# Nanobody mutations at the surface of a 3-ketoacyl-ACP reductase

The nanobody covered a patch of loops and helices on a Pseudomonadota 3-ketoacyl-ACP reductase, where aromatic residues and methionines lay among charged side chains. All structures and binding effects were computed, and none was tested in the laboratory.

Target sequence: MTVIVTGAAGVLGGAVCKHLTTQKQQVIGVDLVAPGNDLKGLKSIIVGVDLTKTEAVEAAIARHISPDEEIDGLVNIAGGFVWIPTRDADTETWAKMHAMNFQTTLNMTRAVLPRLKPGRGSIVNIGAFAALRAGTGMGPYTASKAAVAKLTEALSEELKADRIRVNAILPSIIDTPANRKDMPDADFASWVRPQEIAEAIGFLLSPKASGVTGALLPVVGRV

Starting nanobody: QVQLVESGGGLVQAGGSLRLSCGASGTKSSFFAMGWYRQASGKQRELVASIDNDKFIIYADSVKGRFTISRDNAKNTVYLQMNSLKPEDTAVYYCKAVSMKNGEFDEYWGQGTQVTVSS

Modelled complex:
């Protein structure tokens, strides 16, 4: 299988790429920046792509992926986070979260969808468990992740006749160096590991998940 | 016990500059985000600028292009460089820090420092 993974330079994207490569999948990474030297075995990596820009994404896919190349999966990892109460957030903050989390997913999905073969295609998006019930300061982030969840559901219905599956993972707090720095006194063992999310993504991409579409799957560790 | 202490306020003529500092004591842990709020007499407290650990920065529209927020995580310190000051910037400026623990957010506030901009 050939799978495109966005956010490949990040912790979660890197873990997903490693997992799929270990399972002998061909992985095409996409990110604005180049991944670190610990990420090896990719089929290729496309760098310098601002996924918030529709035309840039379309151009990058056209330039780097042959029209004859069969794509079996798309994993939309790229995203961002902010915590800010609504009265403190300007409209640009809301737009930025929408761009980073939703627009990136939409742009890549639209650009890759013509390359997904009927009967084989699988899309996995990253929502957020917190978007099921937003807390204080979570408005811009969770609104954008809720939009990803609704895109997942809508597109899964639209693509049923094509037998292309569309699902999302809803992580809780992911155990990353950045989150440990932000929350140094937290119980890290309760957090979901990037590898646990990568395993779930691998399942959703695989033929073993052939009956699964439209799912919003919590992968939350012990949080 | 976490304490935030602001410094650098004072009286300045319109068009002048000030640099505010806020240091945290009572913890060695870094904060998820730090920022500056201000409250003019008779008004609600409002955000001026905020910066998180990923250098995501938010400015109030009224200060964009004139104020610059920065932080030194090693010192648990946040700064506000205020240029081209206007009489409308006159307020008590408060430092805020936000900590995060297992998805729960706690806010800490300083006592404030007066900034007065004369016309």
């Amino acid at each position: 299988m050939t799978v495109i993974v966005t956010g490949a330079a990040g912790v979660l994207g890197g873990a997903v790429c490693k997992h799929l490569t270990t399972q002998k999948q061909q992985v095409i990474g996409v990110d604005l920046v180049a991944p670190g030297n610990d990420l090896k075995g990719l089929k290729s990596i496309i760098v310098g792509v601002d996924l918030t820009k529709t035309e840039a994404v379309e151009a990058a896919i056209a330039r780097h992926i042959s029209p004859d190349e069969e794509i079996d999966g798309l994993v939309n990892i790229a995203g961002g986070f902010v915590w800010i109460p609504t009265r403190d957030a300007d409209t640009e903050t809301w737009a930025k979260m929408h761009a980073m989390n939703f627009q990136t997913t939409l742009n890549m999905t639209r650009a890759v969808l013509p390359r997904l073969k009927p009967g084989r295609g699988s899309i996995v998006n990253i929502g957020a468990f917190a978007a099921l019930r937003a807390g204080t300061g979570m408005g811009p982030y969770t609104a954008s992740k809720a939009a990803v969840a609704k895109l997942t559901e809508a597109l899964s219905e639209e693509l049923k006749a094509d037998r292309i599956r569309v699902n999302a993972i809803l992580p809780s707090i992911i155990d990353t160096p950045a989150n440990r720095k932000d929350m140094p006194d937290a119980d890290f063992a309760s957090w979901v590991r990037p590898q646990e999310i990568a395993e779930a993504i691998g399942f959703l991409l695989s033929p073993k998940a052939s009956g699964v579409t439209g799912a919003l799957l919590p992968v939350v560790g012990r949080v | 016990q976490v304490q935030l202490v602001e410094s650098g306020g004072g009286l300045v003529q319109a068009g002048g500059s000030l640099r505010l500092s806020c240091g945290a004591s009572g913890t060695k842990s870094s904060f998820f985000a730090m920022g500056w709020y201000r409250q003019a007499s008779g008004k609600q407290r409002e955000l001026v600028a905020s910066i998180d650990n990923d250098k995501f920065i938010i400015y109030a529209d009224s200060v964009k292009g004139r104020f610059t927020i920065s932080r030194d995580n090693a010192k648990n310190t946040v700064y506000l460089q205020m240029n081209s000051l206007k009489p409308e910037d006159t307020a008590v400026y408060y430092c805020k820090a936000v900590s995060m623990k297992n998805g729960e957010f706690d806010e800490y506030w300083g006592q404030g420092t007066q900034v007065t901009v004369s016309s």

Numbering is sequential along each chain, not by an antibody scheme. Each step mutated the baseline, the best nanobody so far. Three-letter names denote target residues unless marked as the binder's.

## The Asp182 and Met183 region

Step 1 changed asparagine 53 to arginine in CDR2 and methionine 100 to arginine in CDR3. The asparagine had hydrogen-bonded to Asp182, and the methionine had rested against Met183. The predicted gain was large, and both mutations were kept. Arginine 53 formed a salt bridge with Asp182 and hydrogen bonds to Asn179 and the Ala178 backbone, while arginine 100 stayed against Met183. Charge pairing probably contributed, although neither mutation was tested alone.

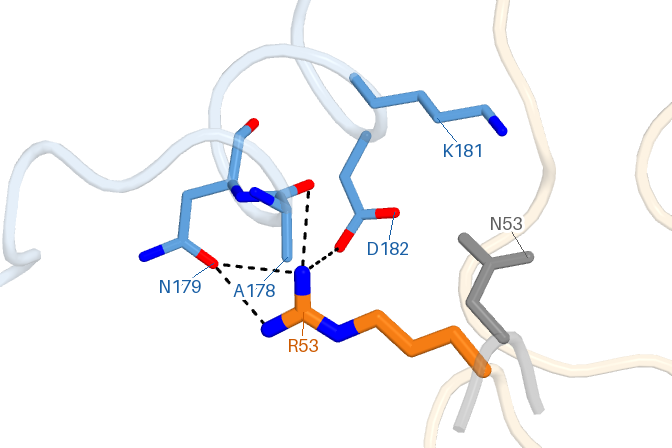
Asparagine 53 (gray) to arginine (orange), with target Ala178, Asn179, Lys181 and Asp182 in blue. Each close-up shows one of several predicted models, with close polar atoms joined by dashes; the text counts only contacts that most of the models share.

Step 2 changed asparagine 102 to tyrosine, at a CDR3 position that had grazed Met183 and Ala186. Predicted binding was essentially unchanged, and the baseline stood. The ring met Ile173 and Val223, apparently without net benefit.

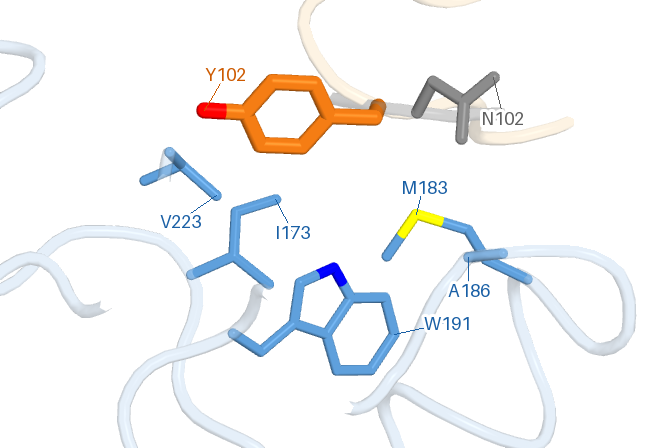
Asparagine 102 to tyrosine, near target Ile173, Trp191 and Val223.

Step 3 combined phenylalanine 32 to isoleucine (CDR1), isoleucine 58 to proline (CDR2) and arginine 100 to lysine. The original residues had touched Phe81, Ile84 (lightly) and Met183, respectively. Predicted binding was much weaker, and the mutations were dropped. The nanobody could not be placed reliably, so no contacts explained the loss; proline may have distorted its strand.

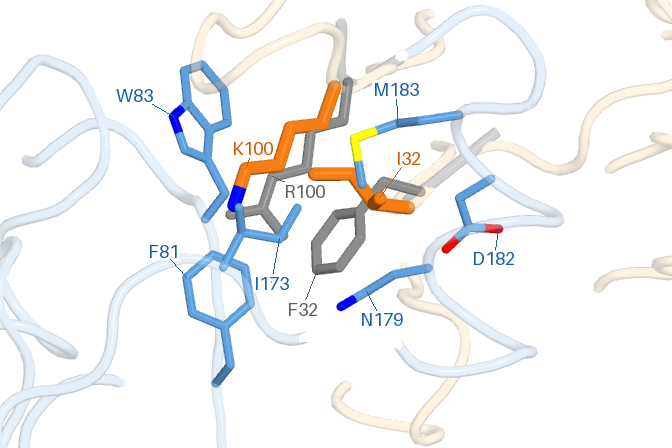
Phenylalanine 32 to isoleucine and arginine 100 to lysine, with target Phe81, Trp83 and Met183.

Step 4 changed serine 30 to arginine, where CDR1 lay against Lys181. The modelled interface improved, giving a new baseline. Arginine bonded to the Ala178 backbone and formed a salt bridge with Asp182, which likely outweighed repulsion from Lys181.

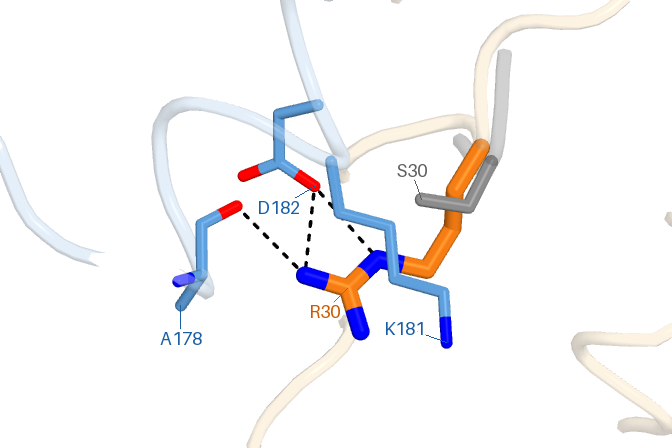
Serine 30 to arginine, beside target Ala178, Lys181 and Asp182.

## The Trp83 loop and its surroundings

Step 5 paired arginine 30 to serine with phenylalanine 105 to serine, replacing an Asp182 partner and a CDR3 ring lying on Phe81 and Trp83. A large predicted loss ruled the pair out, and no dependable binding geometry emerged. Because serine 30 had been tolerated earlier, the missing ring was the likelier main cause.

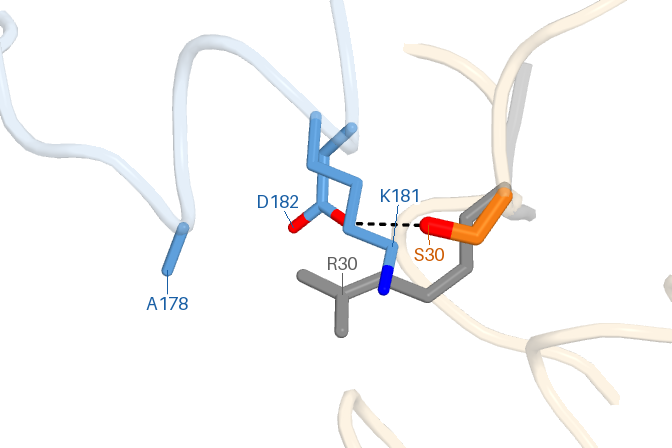
Arginine 30 to serine, beside target Ala178, Lys181 and Asp182.

Step 6 changed phenylalanine 32 to isoleucine, aspartate 52 to asparagine (CDR2) and lysine 101 to tyrosine (CDR3). The phenylalanine had contacted Phe81 and Trp83, while the aspartate had skimmed Phe81 and Val82, and the lysine Met183. Predicted binding was stronger, and all three were carried forward. Isoleucine met Trp83 and Asp182, asparagine hydrogen-bonded to the Trp83 backbone, and tyrosine reached Ala186. A neutral amide may have suited this hydrophobic loop better than a carboxylate, but the contributions were not separated.

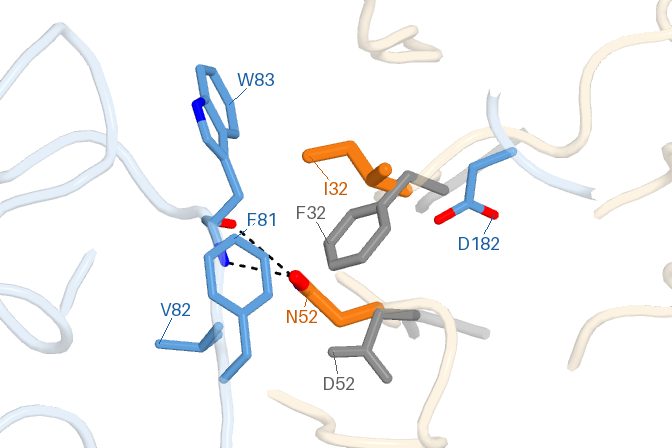
Phenylalanine 32 to isoleucine and aspartate 52 to asparagine, with target Phe81, Val82 and Trp83.

Step 7 changed asparagine 102 to methionine and phenylalanine 105 to methionine. The asparagine had touched Ile173 and hydrogen-bonded to Trp191; the ring had lain against Trp83 and Met138. The modelled interface deteriorated sharply, and neither was kept. Methionine 102 found no stable partner, and methionine 105 retained only Trp83, suggesting that flexible chains were poor substitutes for the amide and ring.

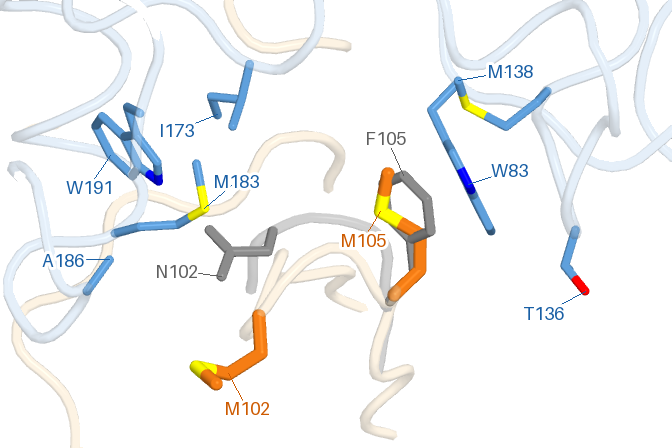
Asparagine 102 and phenylalanine 105 each to methionine, with target Trp83, Met138 and Trp191.

Step 8 changed arginine 30 to serine and isoleucine 32 to valine. Both had contacted Asp182, with the arginine also reaching Ala178 and the isoleucine Trp83. Predicted binding was reduced, so the baseline held. Serine kept a backbone hydrogen bond with Lys181 but lost the salt bridge and Ala178 bond, while valine lost Trp83. Both were probably too short.

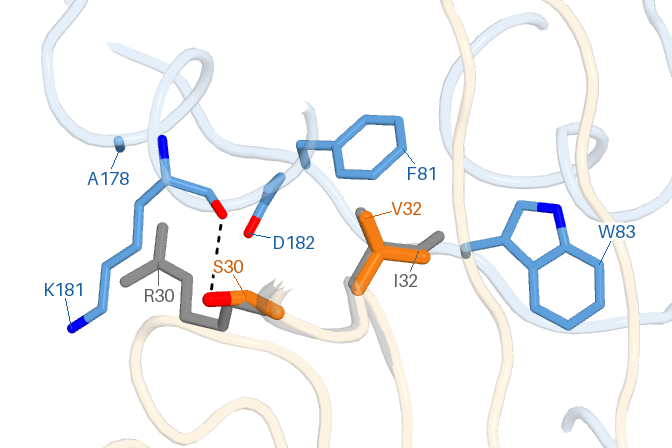
Arginine 30 to serine and isoleucine 32 to valine, with target Trp83, Ala178 and Asp182.

Step 9 combined alanine 33 to leucine (CDR1), arginine 100 to tryptophan and phenylalanine 105 to tryptophan. Alanine had brushed Trp83, arginine had contacted Met183, and phenylalanine Trp83 and Met138. The set was expected to hurt greatly and was discarded. All three new side chains met Trp83, but binder Arg30 and Asn52 lost hydrogen bonds, possibly because crowding shifted the nanobody.

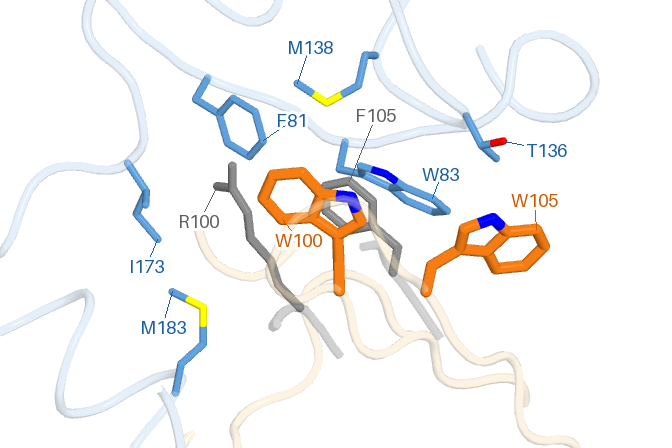
Arginine 100 and phenylalanine 105 each to tryptophan, around target Trp83, Thr136 and Met138.

## The surfaces facing CDR2 and CDR3

Step 10 changed serine 50 to proline and arginine 53 to asparagine, both in CDR2. Serine had scarcely reached Ile84, whereas arginine had engaged Asn179 and Asp182. Predicted binding was far weaker, leaving the baseline in place. Asparagine merely grazed Phe81, and proline remained marginal at Ile84. The lost salt bridge, backbone strain from proline, or both could have been responsible.

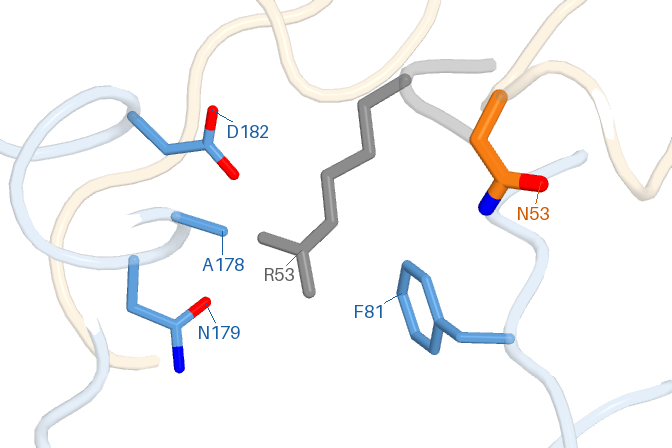
Arginine 53 to asparagine, with target Phe81, Asn179 and Asp182.

Step 11 changed arginine 100 to serine and phenylalanine 105 to leucine, replacing the partners of Met183 and of Trp83 and Met138. The predicted loss was large, and both were rejected. Serine hardly reached Met183, and leucine kept Trp83 but exchanged Met138 for Thr136. The smaller side chains probably covered the target's methionines less well.

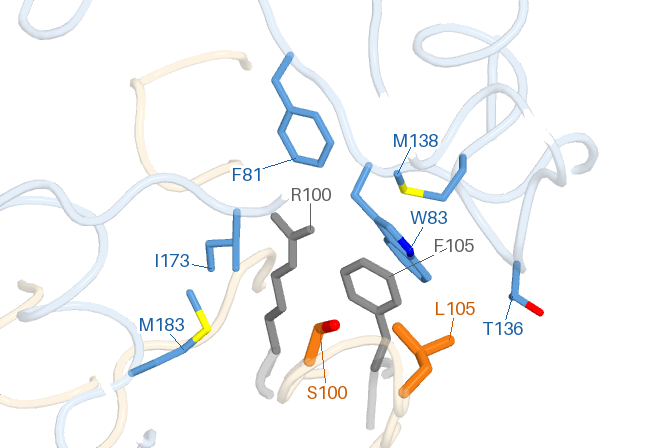
Arginine 100 to serine and phenylalanine 105 to leucine, with target Trp83, Met138 and Met183.

Step 12 changed valine 98 to isoleucine and arginine 100 to glutamate, CDR3 residues that had rested on Trp83 and Met183, respectively. Predicted binding was greatly reduced, and neither was adopted. Isoleucine retained Trp83, but glutamate largely lost Met183, and binder Arg30 and Arg53 lost hydrogen bonds. A shorter, negative side chain may have been ill suited to this aspartate-rich stretch.

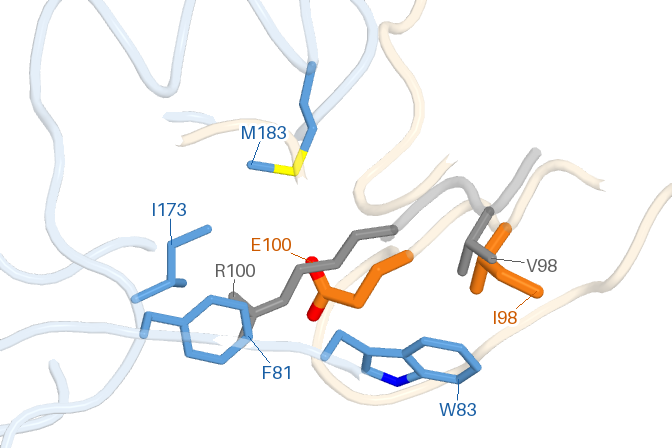
Valine 98 to isoleucine and arginine 100 to glutamate, with target Trp83 and Met183.

## The Ile84 and Ile173 flanks

Step 13 combined serine 29 to lysine (CDR1), isoleucine 58 to phenylalanine and glycine 103 to tyrosine (CDR3). Serine had bonded to the Asp182 backbone and touched Pro184, isoleucine had contacted Ile84, and glycine had grazed Ile173. The modelled interface deteriorated, and the set was dropped. Phenylalanine added Val82 and Thr93, and tyrosine covered Ala130, Ile173 and Val223. However, lysine lost the hydrogen bond and binder Phe56 lost Thr93, perhaps outweighing the added packing.

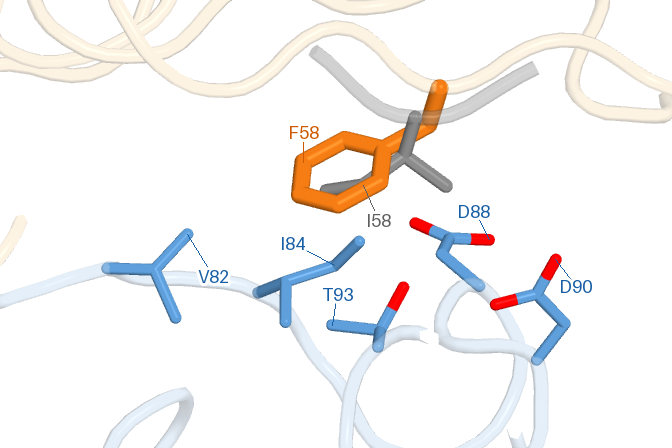
Isoleucine 58 to phenylalanine, near target Val82, Ile84 and Thr93.

Step 14 changed alanine 33 to phenylalanine, asparagine 102 to tyrosine and glycine 103 to glutamate. Alanine had brushed Trp83 and glycine Ile173, while asparagine had engaged Ile173 and Trp191. Predicted binding was improved, and all three were retained. Phenylalanine settled against Trp83, whereas glutamate made only glancing contacts. Tyrosine lay among Ile173, Ala186, Trp191 and Val223, hydrogen-bonding to Ser190, Trp191 and the Asp187 backbone. Since it had been neutral in step 2, any benefit from it probably depended on other mutations.

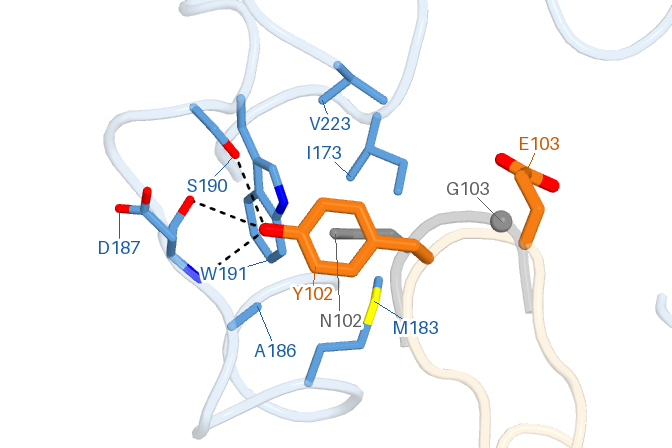
Asparagine 102 to tyrosine and glycine 103 to glutamate, with target Ile173, Ser190 and Trp191.

## The whole interface

The best design combined steps 1, 4, 6 and 14, and its predicted binding was far stronger than at the start.

Final nanobody: QVQLVESGGGLVQAGGSLRLSCGASGTKSRFIFMGWYRQASGKQRELVASINRDKFIIYADSVKGRFTISRDNAKNTVYLQMNSLKPEDTAVYYCKAVSRYYEEFDEYWGQGTQVTVSS

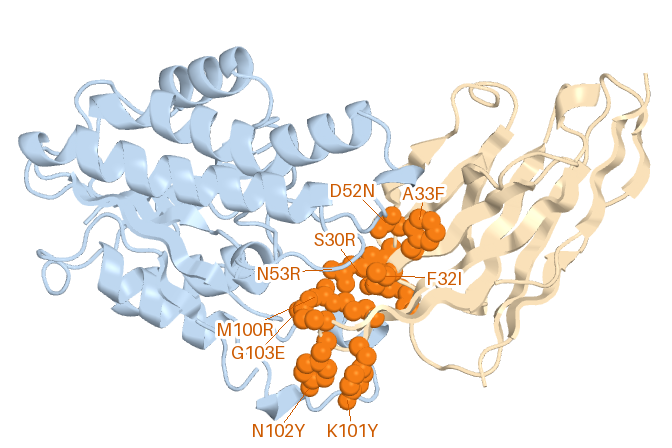
The final complex, with the target pale blue, the binder pale orange and mutated side chains as orange spheres.

The predictions favored arginines at binder positions 30 and 53, long enough to pair with Asp182 and bond to its helix. Around Trp83, they favored hydrophobic binder residues Ile32, Phe33, Val98 and especially Phe105, with binder Asn52 bonding to the target backbone. Binder Arg100 covered Met183, and binder Tyr102 offered both a ring and a hydroxyl near Trp191.

Most of these preferences came from combined mutations, as did the warnings. The predictions favored avoiding proline in CDR2, shorter side chains at binder positions 30 and 53, replacement of binder Arg100 or Phe105, and several enlargements at once around Trp83.